# Mutations in a minibinder against a bacterial ferritin-like protein

The target is a bacterial ferritin-like domain-containing protein.

Target sequence: MSTPENLEDIYIDELADNWSANDQMRKAVKEMAKVAGDDTLRKRLEKASEGIEKHTETIKSLLEELGEDEPEHCKGMEGLVKEAHKHAIDADIEDSDVRDVVIITQYQRMCHYGLAGLGSAKAFAEALGMDDHAQKLDEIVAQIYDADQNMTDLAERSVNLRAKEAESEDEDEDEDA

Starting minibinder sequence: DEDEEREIERRLFRRLRRLMKSRTSGKSIRKAVRAAAREARETIPDKDMQKKFLRLLMALKREYRSQ

This is the structural model for those sequences.
Amino acid sequence: MSTPENLEDIYIDELADNWSANDQMRKAVKEMAKVAGDDTLRKRLEKASEGIEKHTETIKSLLEELGEDEPEHCKGMEGLVKEAHKHAIDADIEDSDVRDVVIITQYQRMCHYGLAGLGSAKAFAEALGMDDHAQKLDEIVAQIYDADQNMTDLAERSVNLRAKEAESEDEDEDEDA
Amino acid sequence: DEDEEREIERRLFRRLRRLMKSRTSGKSIRKAVRAAAREARETIPDKDMQKKFLRLLMALKREYRSQ
Repeated sequence: MSTPENLEDIYIDELADNWSANDQMRKAVKEMAKVAGDDTLRKRLEKASEGIEKHTETIKSLLEELGEDEPEHCKGMEGLVKEAHKHAIDADIEDSDVRDVVIITQYQRMCHYGLAGLGSAKAFAEALGMDDHAQKLDEIVAQIYDADQNMTDLAERSVNLRAKEAESEDEDEDEDA
Repeated sequence: DEDEEREIERRLFRRLRRLMKSRTSGKSIRKAVRAAAREARETIPDKDMQKKFLRLLMALKREYRSQ
């Protein structure tokens, strides 16, 4: 990406970066859904992947209005995706509850990467006086935030507790033996 | 009105065609396309006409790349 010369260039570059980030995240989230043990987690990851696709179509439409029709490869999300593959998918984790904890961790890191980028893009659109763009980005940011909060709730009320409980049961069995 | 908007569209289109014929760098074409999109947003009030212009603008950008 060339050096930006003005705020509009920064805005366009941010959207193009988030287009690539969304494509990468969508694929990683689908892969994590395939190895999710908890049924609610799996369904939420599948829904998240569909939501990311819809967000990406909105980003593309905004870019077209700005005269841009190509993504910019996002190295930041590439790194997050590599970590998700290493820790949640490829790691030899025997306990599915433990794997689910890792999946949620990697998913929420990706969510917050998107919140930072798209939240910034919304603020750029506001400063540029592009209120229709800002409104659409605000809706996307709100949806990501809600998905992230729902995942925190699932972790705290169910998945983390099951992962801890399995460890406690294993320790009790070893002591009795 | 529609006639005024069509005249703005035609002027922008002619400028872009001249630039593309001059075989300027890809970086310069990208900047020119962004500037044209910005001018269309600022000067063409009808959203449907803006969309038509933007589709034509993107088609010209793709045509330039294939050369």

All structures and effects on binding described here come from computation rather than experiment.

## Step 1: R34K + A37S + R65Y

Each step mutates the reference, meaning the best binder so far, initially the starting design. Binder R34 forms salt bridges with target D9, D13 and E68 and rests against I12. Binder A37 contacts target L66, and binder R65 pairs with target D69 and E70.

The predicted effect is strongly negative. No reliable complex emerges, and the mutations are dropped. Disturbed charge pairing is a plausible cause, although no single mutation can be blamed.

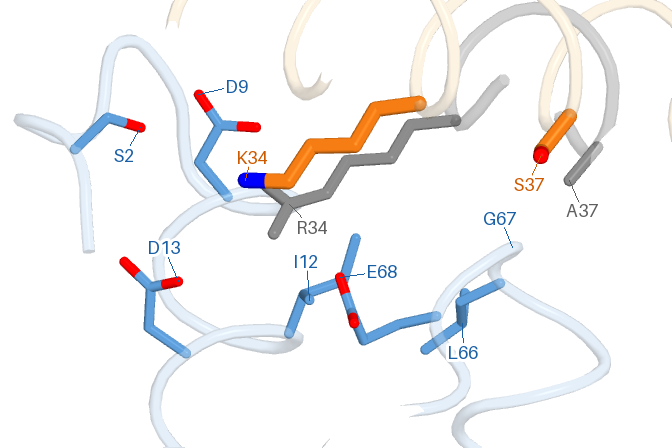
R34K and A37S near target D9, D13, L66 and E68, with old side chains gray, new ones orange and target residues blue. These views use one predicted model apiece and draw its polar contacts as dashes; only those that persist from model to model count as bonds in the text.

## Step 2: L54I + R62Y

In binder helix 3, L54 lies against target E65, while R62 only grazes target D69.

The variant comes out ahead in the prediction and becomes the reference. Y62 packs against and hydrogen-bonds to target D69 and E70, whereas I54 makes only light contact. Binder R55 gains a salt bridge to target E64, and binder R65 loses one to target D69. The benefit could come from the tyrosine or from the wider rearrangement.

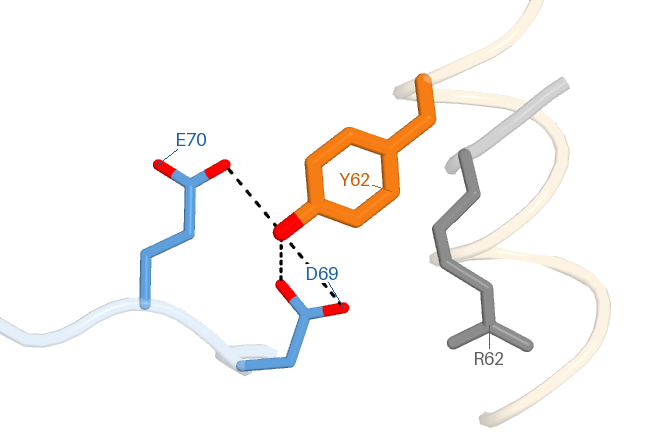
R62Y beside target D69 and E70.

## Step 3: V33N

V33, in binder helix 2, lightly touches G67 in a target loop.

The mutant scores below the reference, so valine stays. N33 still brushes target G67, but binder R41 loses contact with target L66 and binder Y62 loses its hydrogen bond to target E70, despite packing gains elsewhere. A polar amide may be poorly suited to a site that offers it no hydrogen bond.

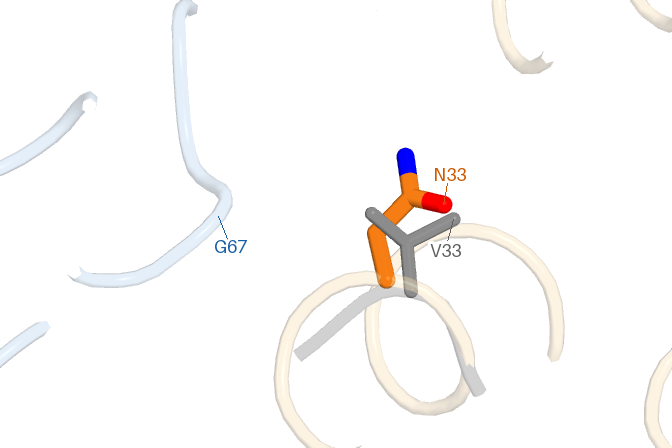
V33N beside target G67.

## Step 4: M20Q + K27E + A35R

Binder K27 rests against target S2. Neither M20 in binder helix 1 nor A35 in helix 2 has a consistent target contact.

The prediction is essentially unchanged, and the reference is retained. E27 adds a hydrogen bond to target S2, R35 pairs with target E5, and Q20 remains unengaged. These bonds may add little, or their benefit may be offset by placing glutamate near an acidic surface.

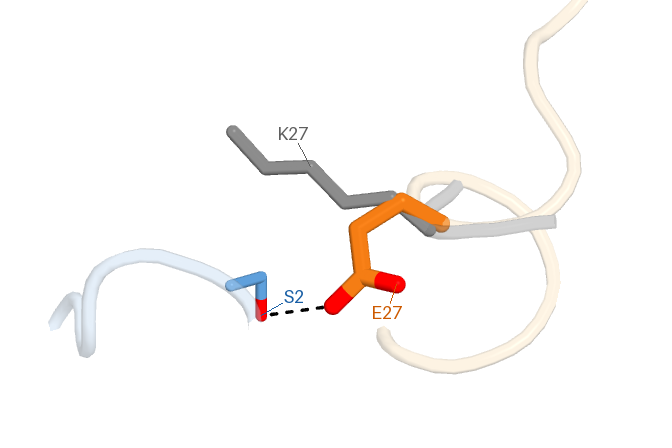
K27E beside target S2.

## Step 5: K31R + A36L

K31, in binder helix 2, forms salt bridges with target E5 and D9 and a hydrogen bond to the backbone of target T3. Binder A36 has no lasting target contact.

This pair comes out behind in the prediction and is discarded. R31 preserves the salt bridges but not the backbone bond, L36 gains no partner, and binder Y62 releases target D69. The cost could reflect these losses or the added bulk at position 36, so arginine itself is not necessarily unfavorable.

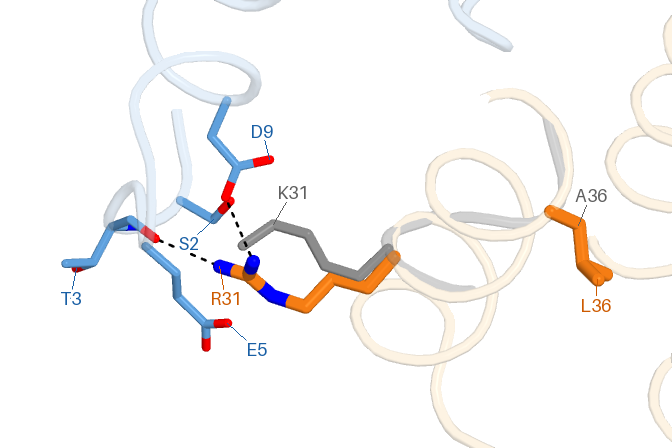
K31R and A36L with target S2, T3, E5 and D9.

## Step 6: G26Y + K31Q + M58L

G26, in binder helix 2, has no regular partner, while K31 engages target T3, E5 and D9. M58, in binder helix 3, lies across target E64, G67, E68 and D69.

The predicted effect is positive, and all three mutations enter the reference. Y26 packs against and hydrogen-bonds to target E70, which also gains binder K61 as a partner but loses binder Y62. L58 covers the same residues as methionine, and Q31 gives up the salt bridges. Gains around target E70, or a better leucine fit, may outweigh that loss.

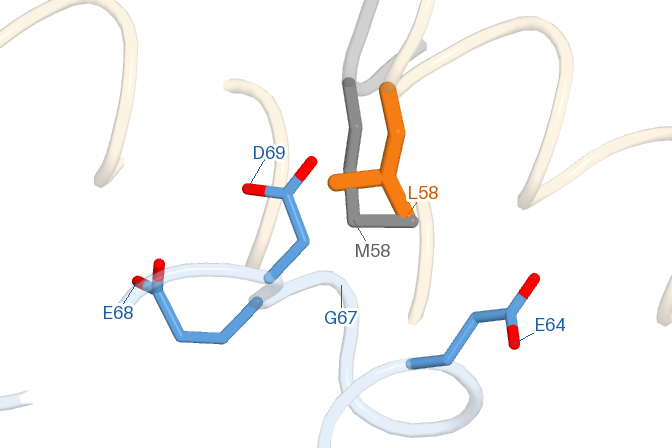
M58L beside target E64, G67, E68 and D69.

## Step 7: R34E + R65H

Binder R34 contacts target I12 and pairs with D13 and E68, while binder R65 pairs with target E70.

The variant scores far below the reference and is rejected. Its placement on the target is too uncertain to assign contacts. Glutamate at position 34 would probably repel the carboxylates that arginine attracts, and the mostly neutral histidine may add to the loss.

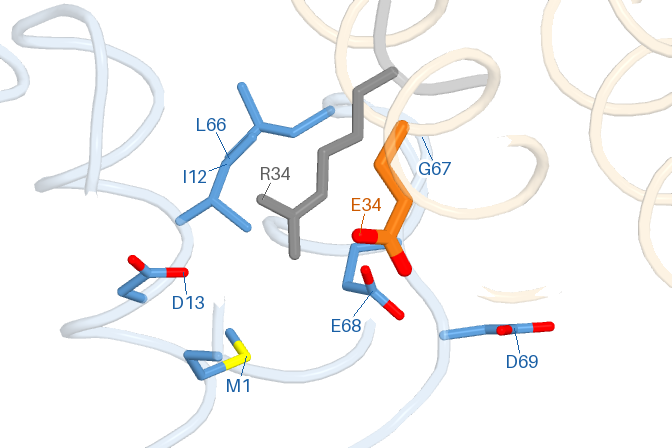
R34E, overlaid on the earlier design's pose, near target I12, D13 and E68.

## Step 8: Q31R

Binder Q31 makes only glancing contact with target S2 and D9.

Arginine comes out ahead in the prediction and is carried forward. R31 packs against target E5 and forms salt bridges with E5 and D9. Because this mutation is made alone, the gain belongs to position 31 and probably reflects restored charge pairing. It shows a preference for arginine over glutamine but leaves the comparison with lysine open.

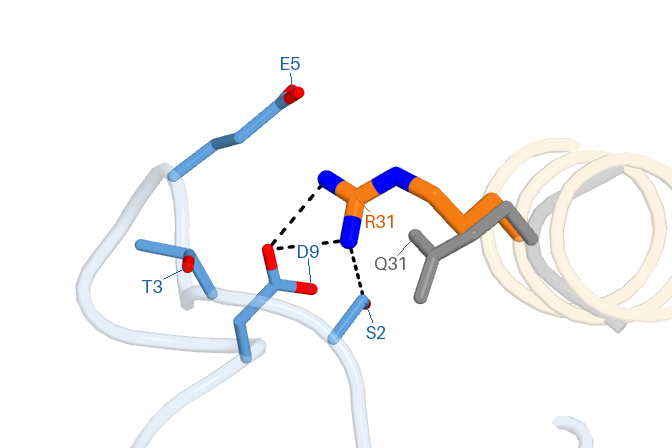
Q31R with target S2, T3, E5 and D9.

## Step 9: Y26F + I54V

Binder Y26 hydrogen-bonds to and lies against target E70, and binder I54 now packs against target E65.

The predicted effect is negative, and neither mutation is kept. F26 has no persistent target contact, V54 only skims the surface, and binder R30 and K61 lose their salt bridges to target E70. The tyrosine hydroxyl may hold that glutamate in place for its other partners, although the shorter side chain at position 54 could also contribute.

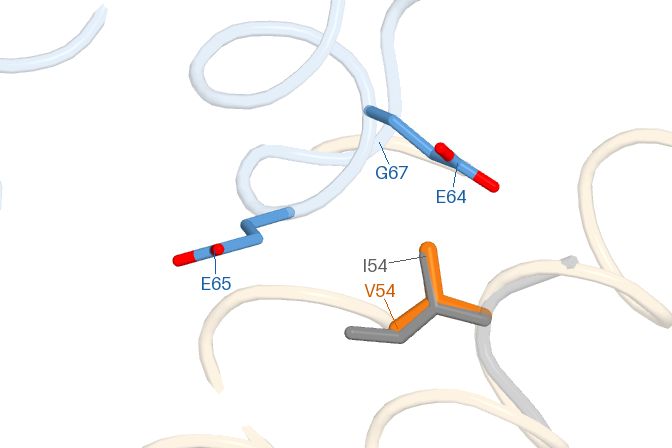
I54V near target E64, E65 and G67.

## Step 10: R34K + L58A

Binder R34 bridges target D9, D13 and E68, and binder L58 covers target E64 and the loop from G67 to D69.

The variant falls far behind in the prediction, leaving the reference in place. No dependable binding arrangement is found. Lysine retains the charge but lacks arginine's broad, hydrogen-bonding guanidinium group, while alanine removes most of leucine's packing surface. Either change could be responsible.

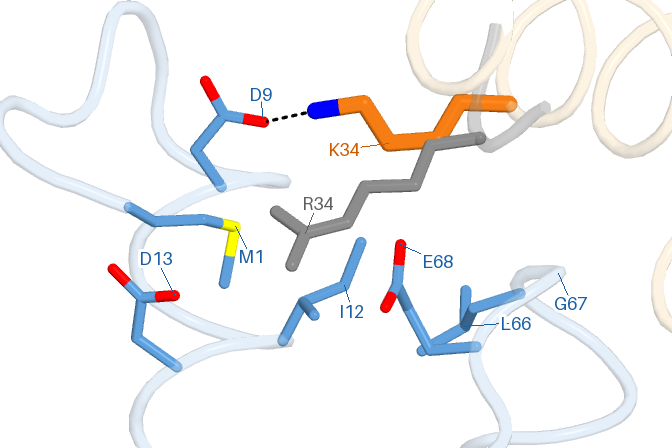
R34K near target D9, I12, D13 and E68.

## Step 11: R34D + K61E

Binder R34 pairs with target D9, D13 and E68. K61, in binder helix 3, pairs with target E68, D69 and E70.

The predicted effect is strongly negative, and both mutations are dropped. The binder has no well-defined position on the target. Reversing these charges would set carboxylates against an acidic cluster, making repulsion the likely explanation.

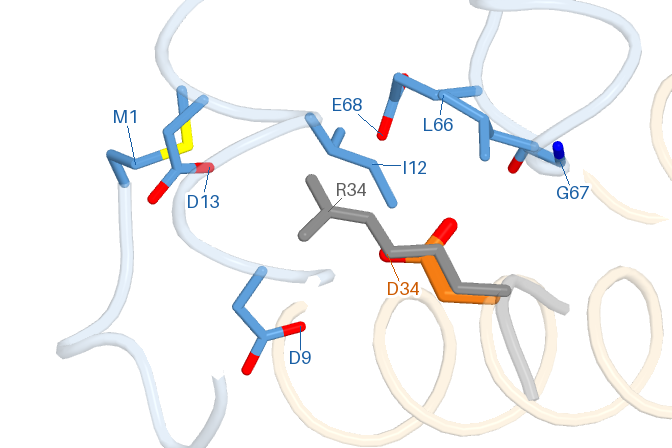
R34D, overlaid on the earlier design's pose, near target D9, D13 and E68.

## Step 12: R65K

R65, near the end of binder helix 3, forms a salt bridge with target E70.

The mutant scores about level with the reference and is not adopted. K65 makes the same salt bridge, suggesting that either long, positively charged side chain serves at this position.

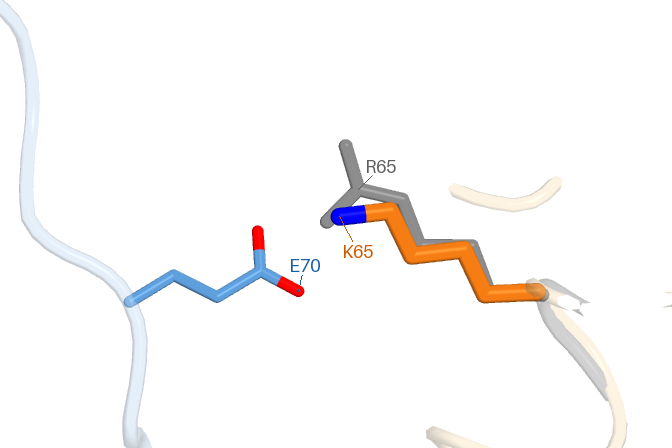
R65K beside target E70.

## Step 13: R31H + R65H

Binder R31 pairs with target E5 and D9, and binder R65 with target E70.

The histidine variant scores below the reference, so both arginines remain. H31 makes only a hydrogen bond to target S2, and H65 finds no stable partner. Histidine is shorter and largely uncharged at neutral pH, which probably explains the missing salt bridges.

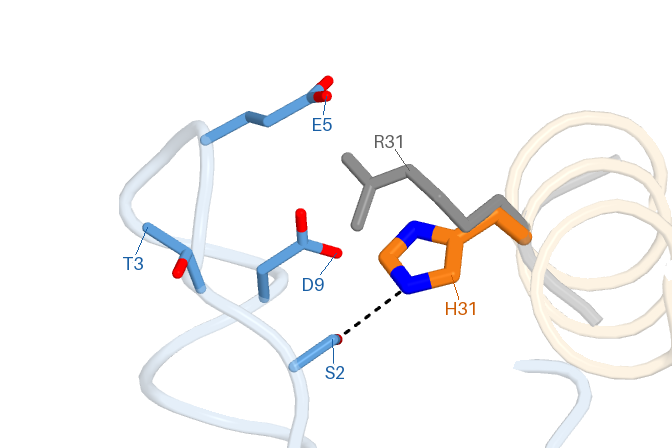
R31H with target S2, T3, E5 and D9.

## Step 14: R38H

R38, in binder helix 2, lies against target E8 and forms a salt bridge with it.

The predicted effect is roughly neutral, and the reference keeps arginine. H38 hydrogen-bonds to target E8, while binder I54 loses its packing against target E65. The hydrogen bond may be an adequate substitute because binder R41 also pairs with target E8.

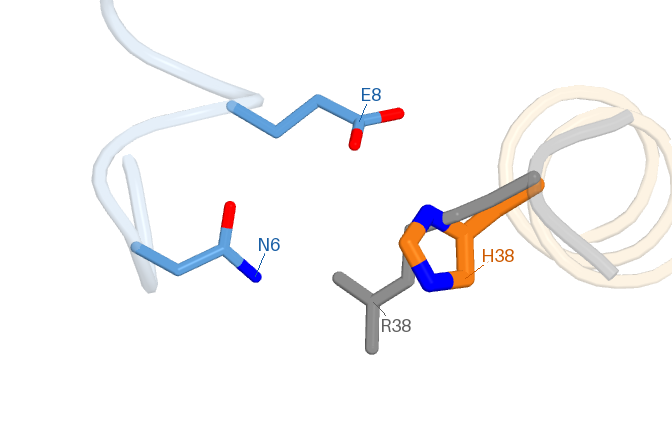
R38H beside target N6 and E8.

## Step 15: R41D + L58S

R41, in binder helix 2, pairs with target E8, hydrogen-bonds to the backbone of target E65, and packs against target L66 and M130. Binder L58 rests on target E64 and G67 to D69.

This pair scores far below the reference and is discarded. The modelled complex is too uncertain to interpret. Aspartate would lack arginine's reach and could repel target E8, while serine would offer little packing. Their effects cannot be separated.

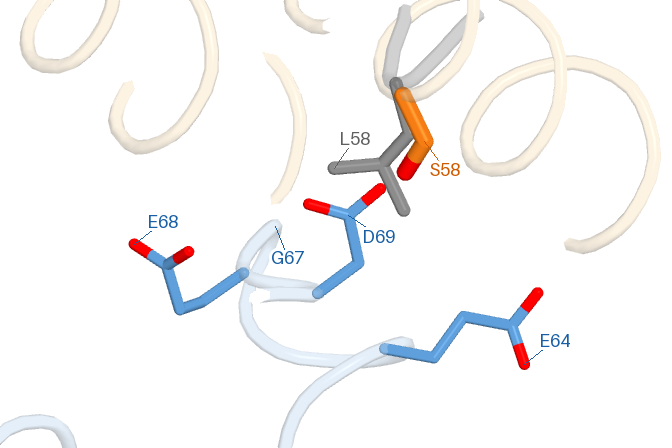
L58S, overlaid on the earlier design's pose, near target E64, G67, E68 and D69.

## Step 16: Y62R + R65K

Binder Y62 no longer has a consistent target contact, and binder R65 pairs with target E70.

The variant scores above the reference and replaces it. R62 forms a salt bridge with target D69, and K65 maintains the one with target E70. Since R65K alone is neutral in step 12, the return to arginine at position 62 probably supplies the gain. The same arginine only grazes target D69 in the starting design, suggesting that its value depends on the surrounding residues.

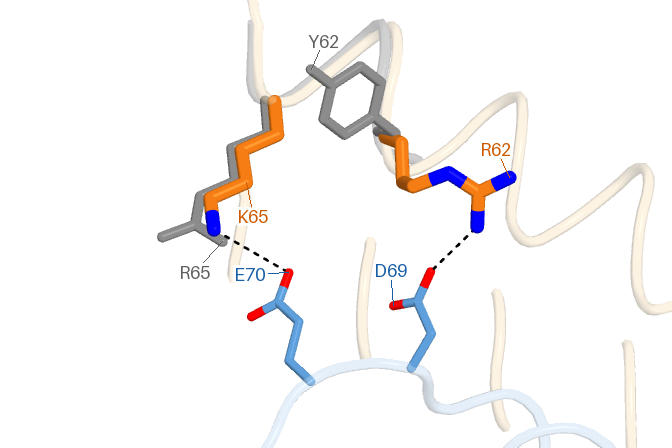
Y62R and R65K beside target D69 and E70.

## Step 17: R34A + A37G

Binder R34 contacts target I12 and pairs with D13 and E68. Binder A37, a helical turn away, lightly touches target E65, L66 and G67.

The predicted effect is strongly negative, and the reference stands. A34 touches target L66 but forms no salt bridges, and G37 makes no sustained contact. Binder R38 and K61 also lose their salt bridges to target E8 and E70, respectively. Removing the arginine probably loosens the wider interface, and glycine may destabilize the helix.

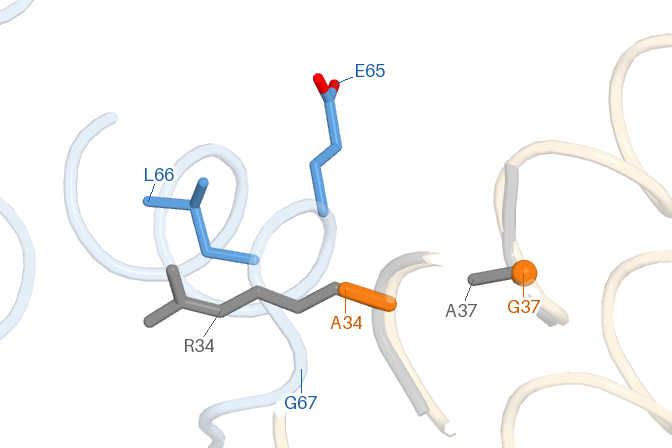
R34A and A37G near target E65, L66 and G67, with the old binder overlaid on the new pose.

## Step 18: Y26W + A37L

Binder Y26 hydrogen-bonds to target E70, and binder A37 sits just within reach of target E65, L66 and G67.

The variant comes out far behind in the prediction and is not kept. It yields no trustworthy complex. Leucine may be too large where helix 2 approaches the target, and tryptophan lacks the tyrosine hydroxyl, but neither explanation is tested alone.

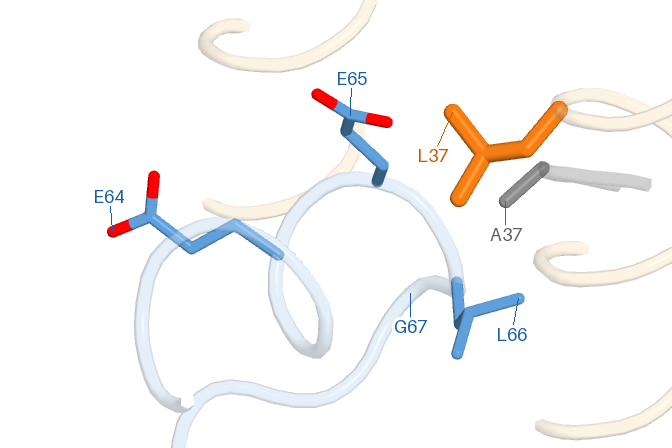
A37L near target E64, E65, L66 and G67.

## The final design and what the predictions favor

The best design is the reference from step 16, which scores far above the start and has a confidently predicted interface. It carries G26Y + K31R + L54I + M58L + R65K, with position 62 back at its original arginine.

Final sequence: DEDEEREIERRLFRRLRRLMKSRTSYKSIRRAVRAAAREARETIPDKDMQKKFIRLLLALKREYKSQ

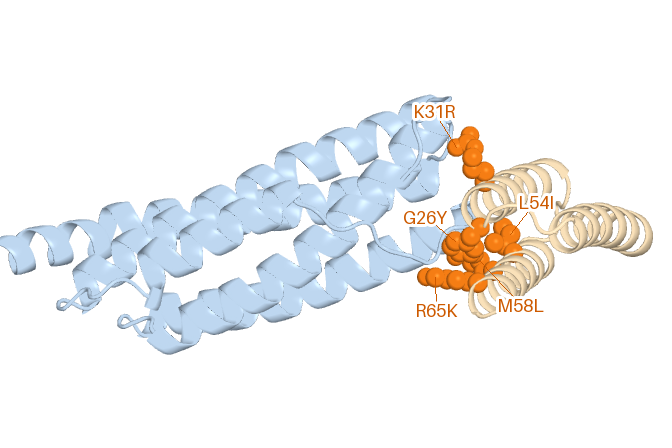
The final complex, with the target pale blue, the binder pale orange and side chains that differ from the start as orange spheres.

The predictions favor long, positively charged side chains along binder helices 2 and 3, facing the target's acidic surface. In helix 2, R31 pairs with target E5 and D9, R34 with target D13 and E68, and R41 with target E8. Binder R34 appears central: every variant replacing it falls far behind, although each also carries another mutation. Binder R30, K61, R62 and K65 engage the target loop from E68 to E70, and binder R55 reaches target E64. Binder position 65 accepts lysine or arginine, and position 38 tolerates histidine.

Among the binder's uncharged residues, the predictions favor tyrosine at 26 for hydrogen bonding to target E70, valine over asparagine at 33, and alanine at 37. Sizeable hydrophobic side chains at 54 and 58 appear to suit the target stretch from E64 to D69.

On evidence drawn mostly from combined mutations, the predictions disfavor acidic residues at binder positions 34, 41 and 61, small residues at 58, glycine or leucine at 37, other aromatics at 26, and paired histidines at 31 and 65.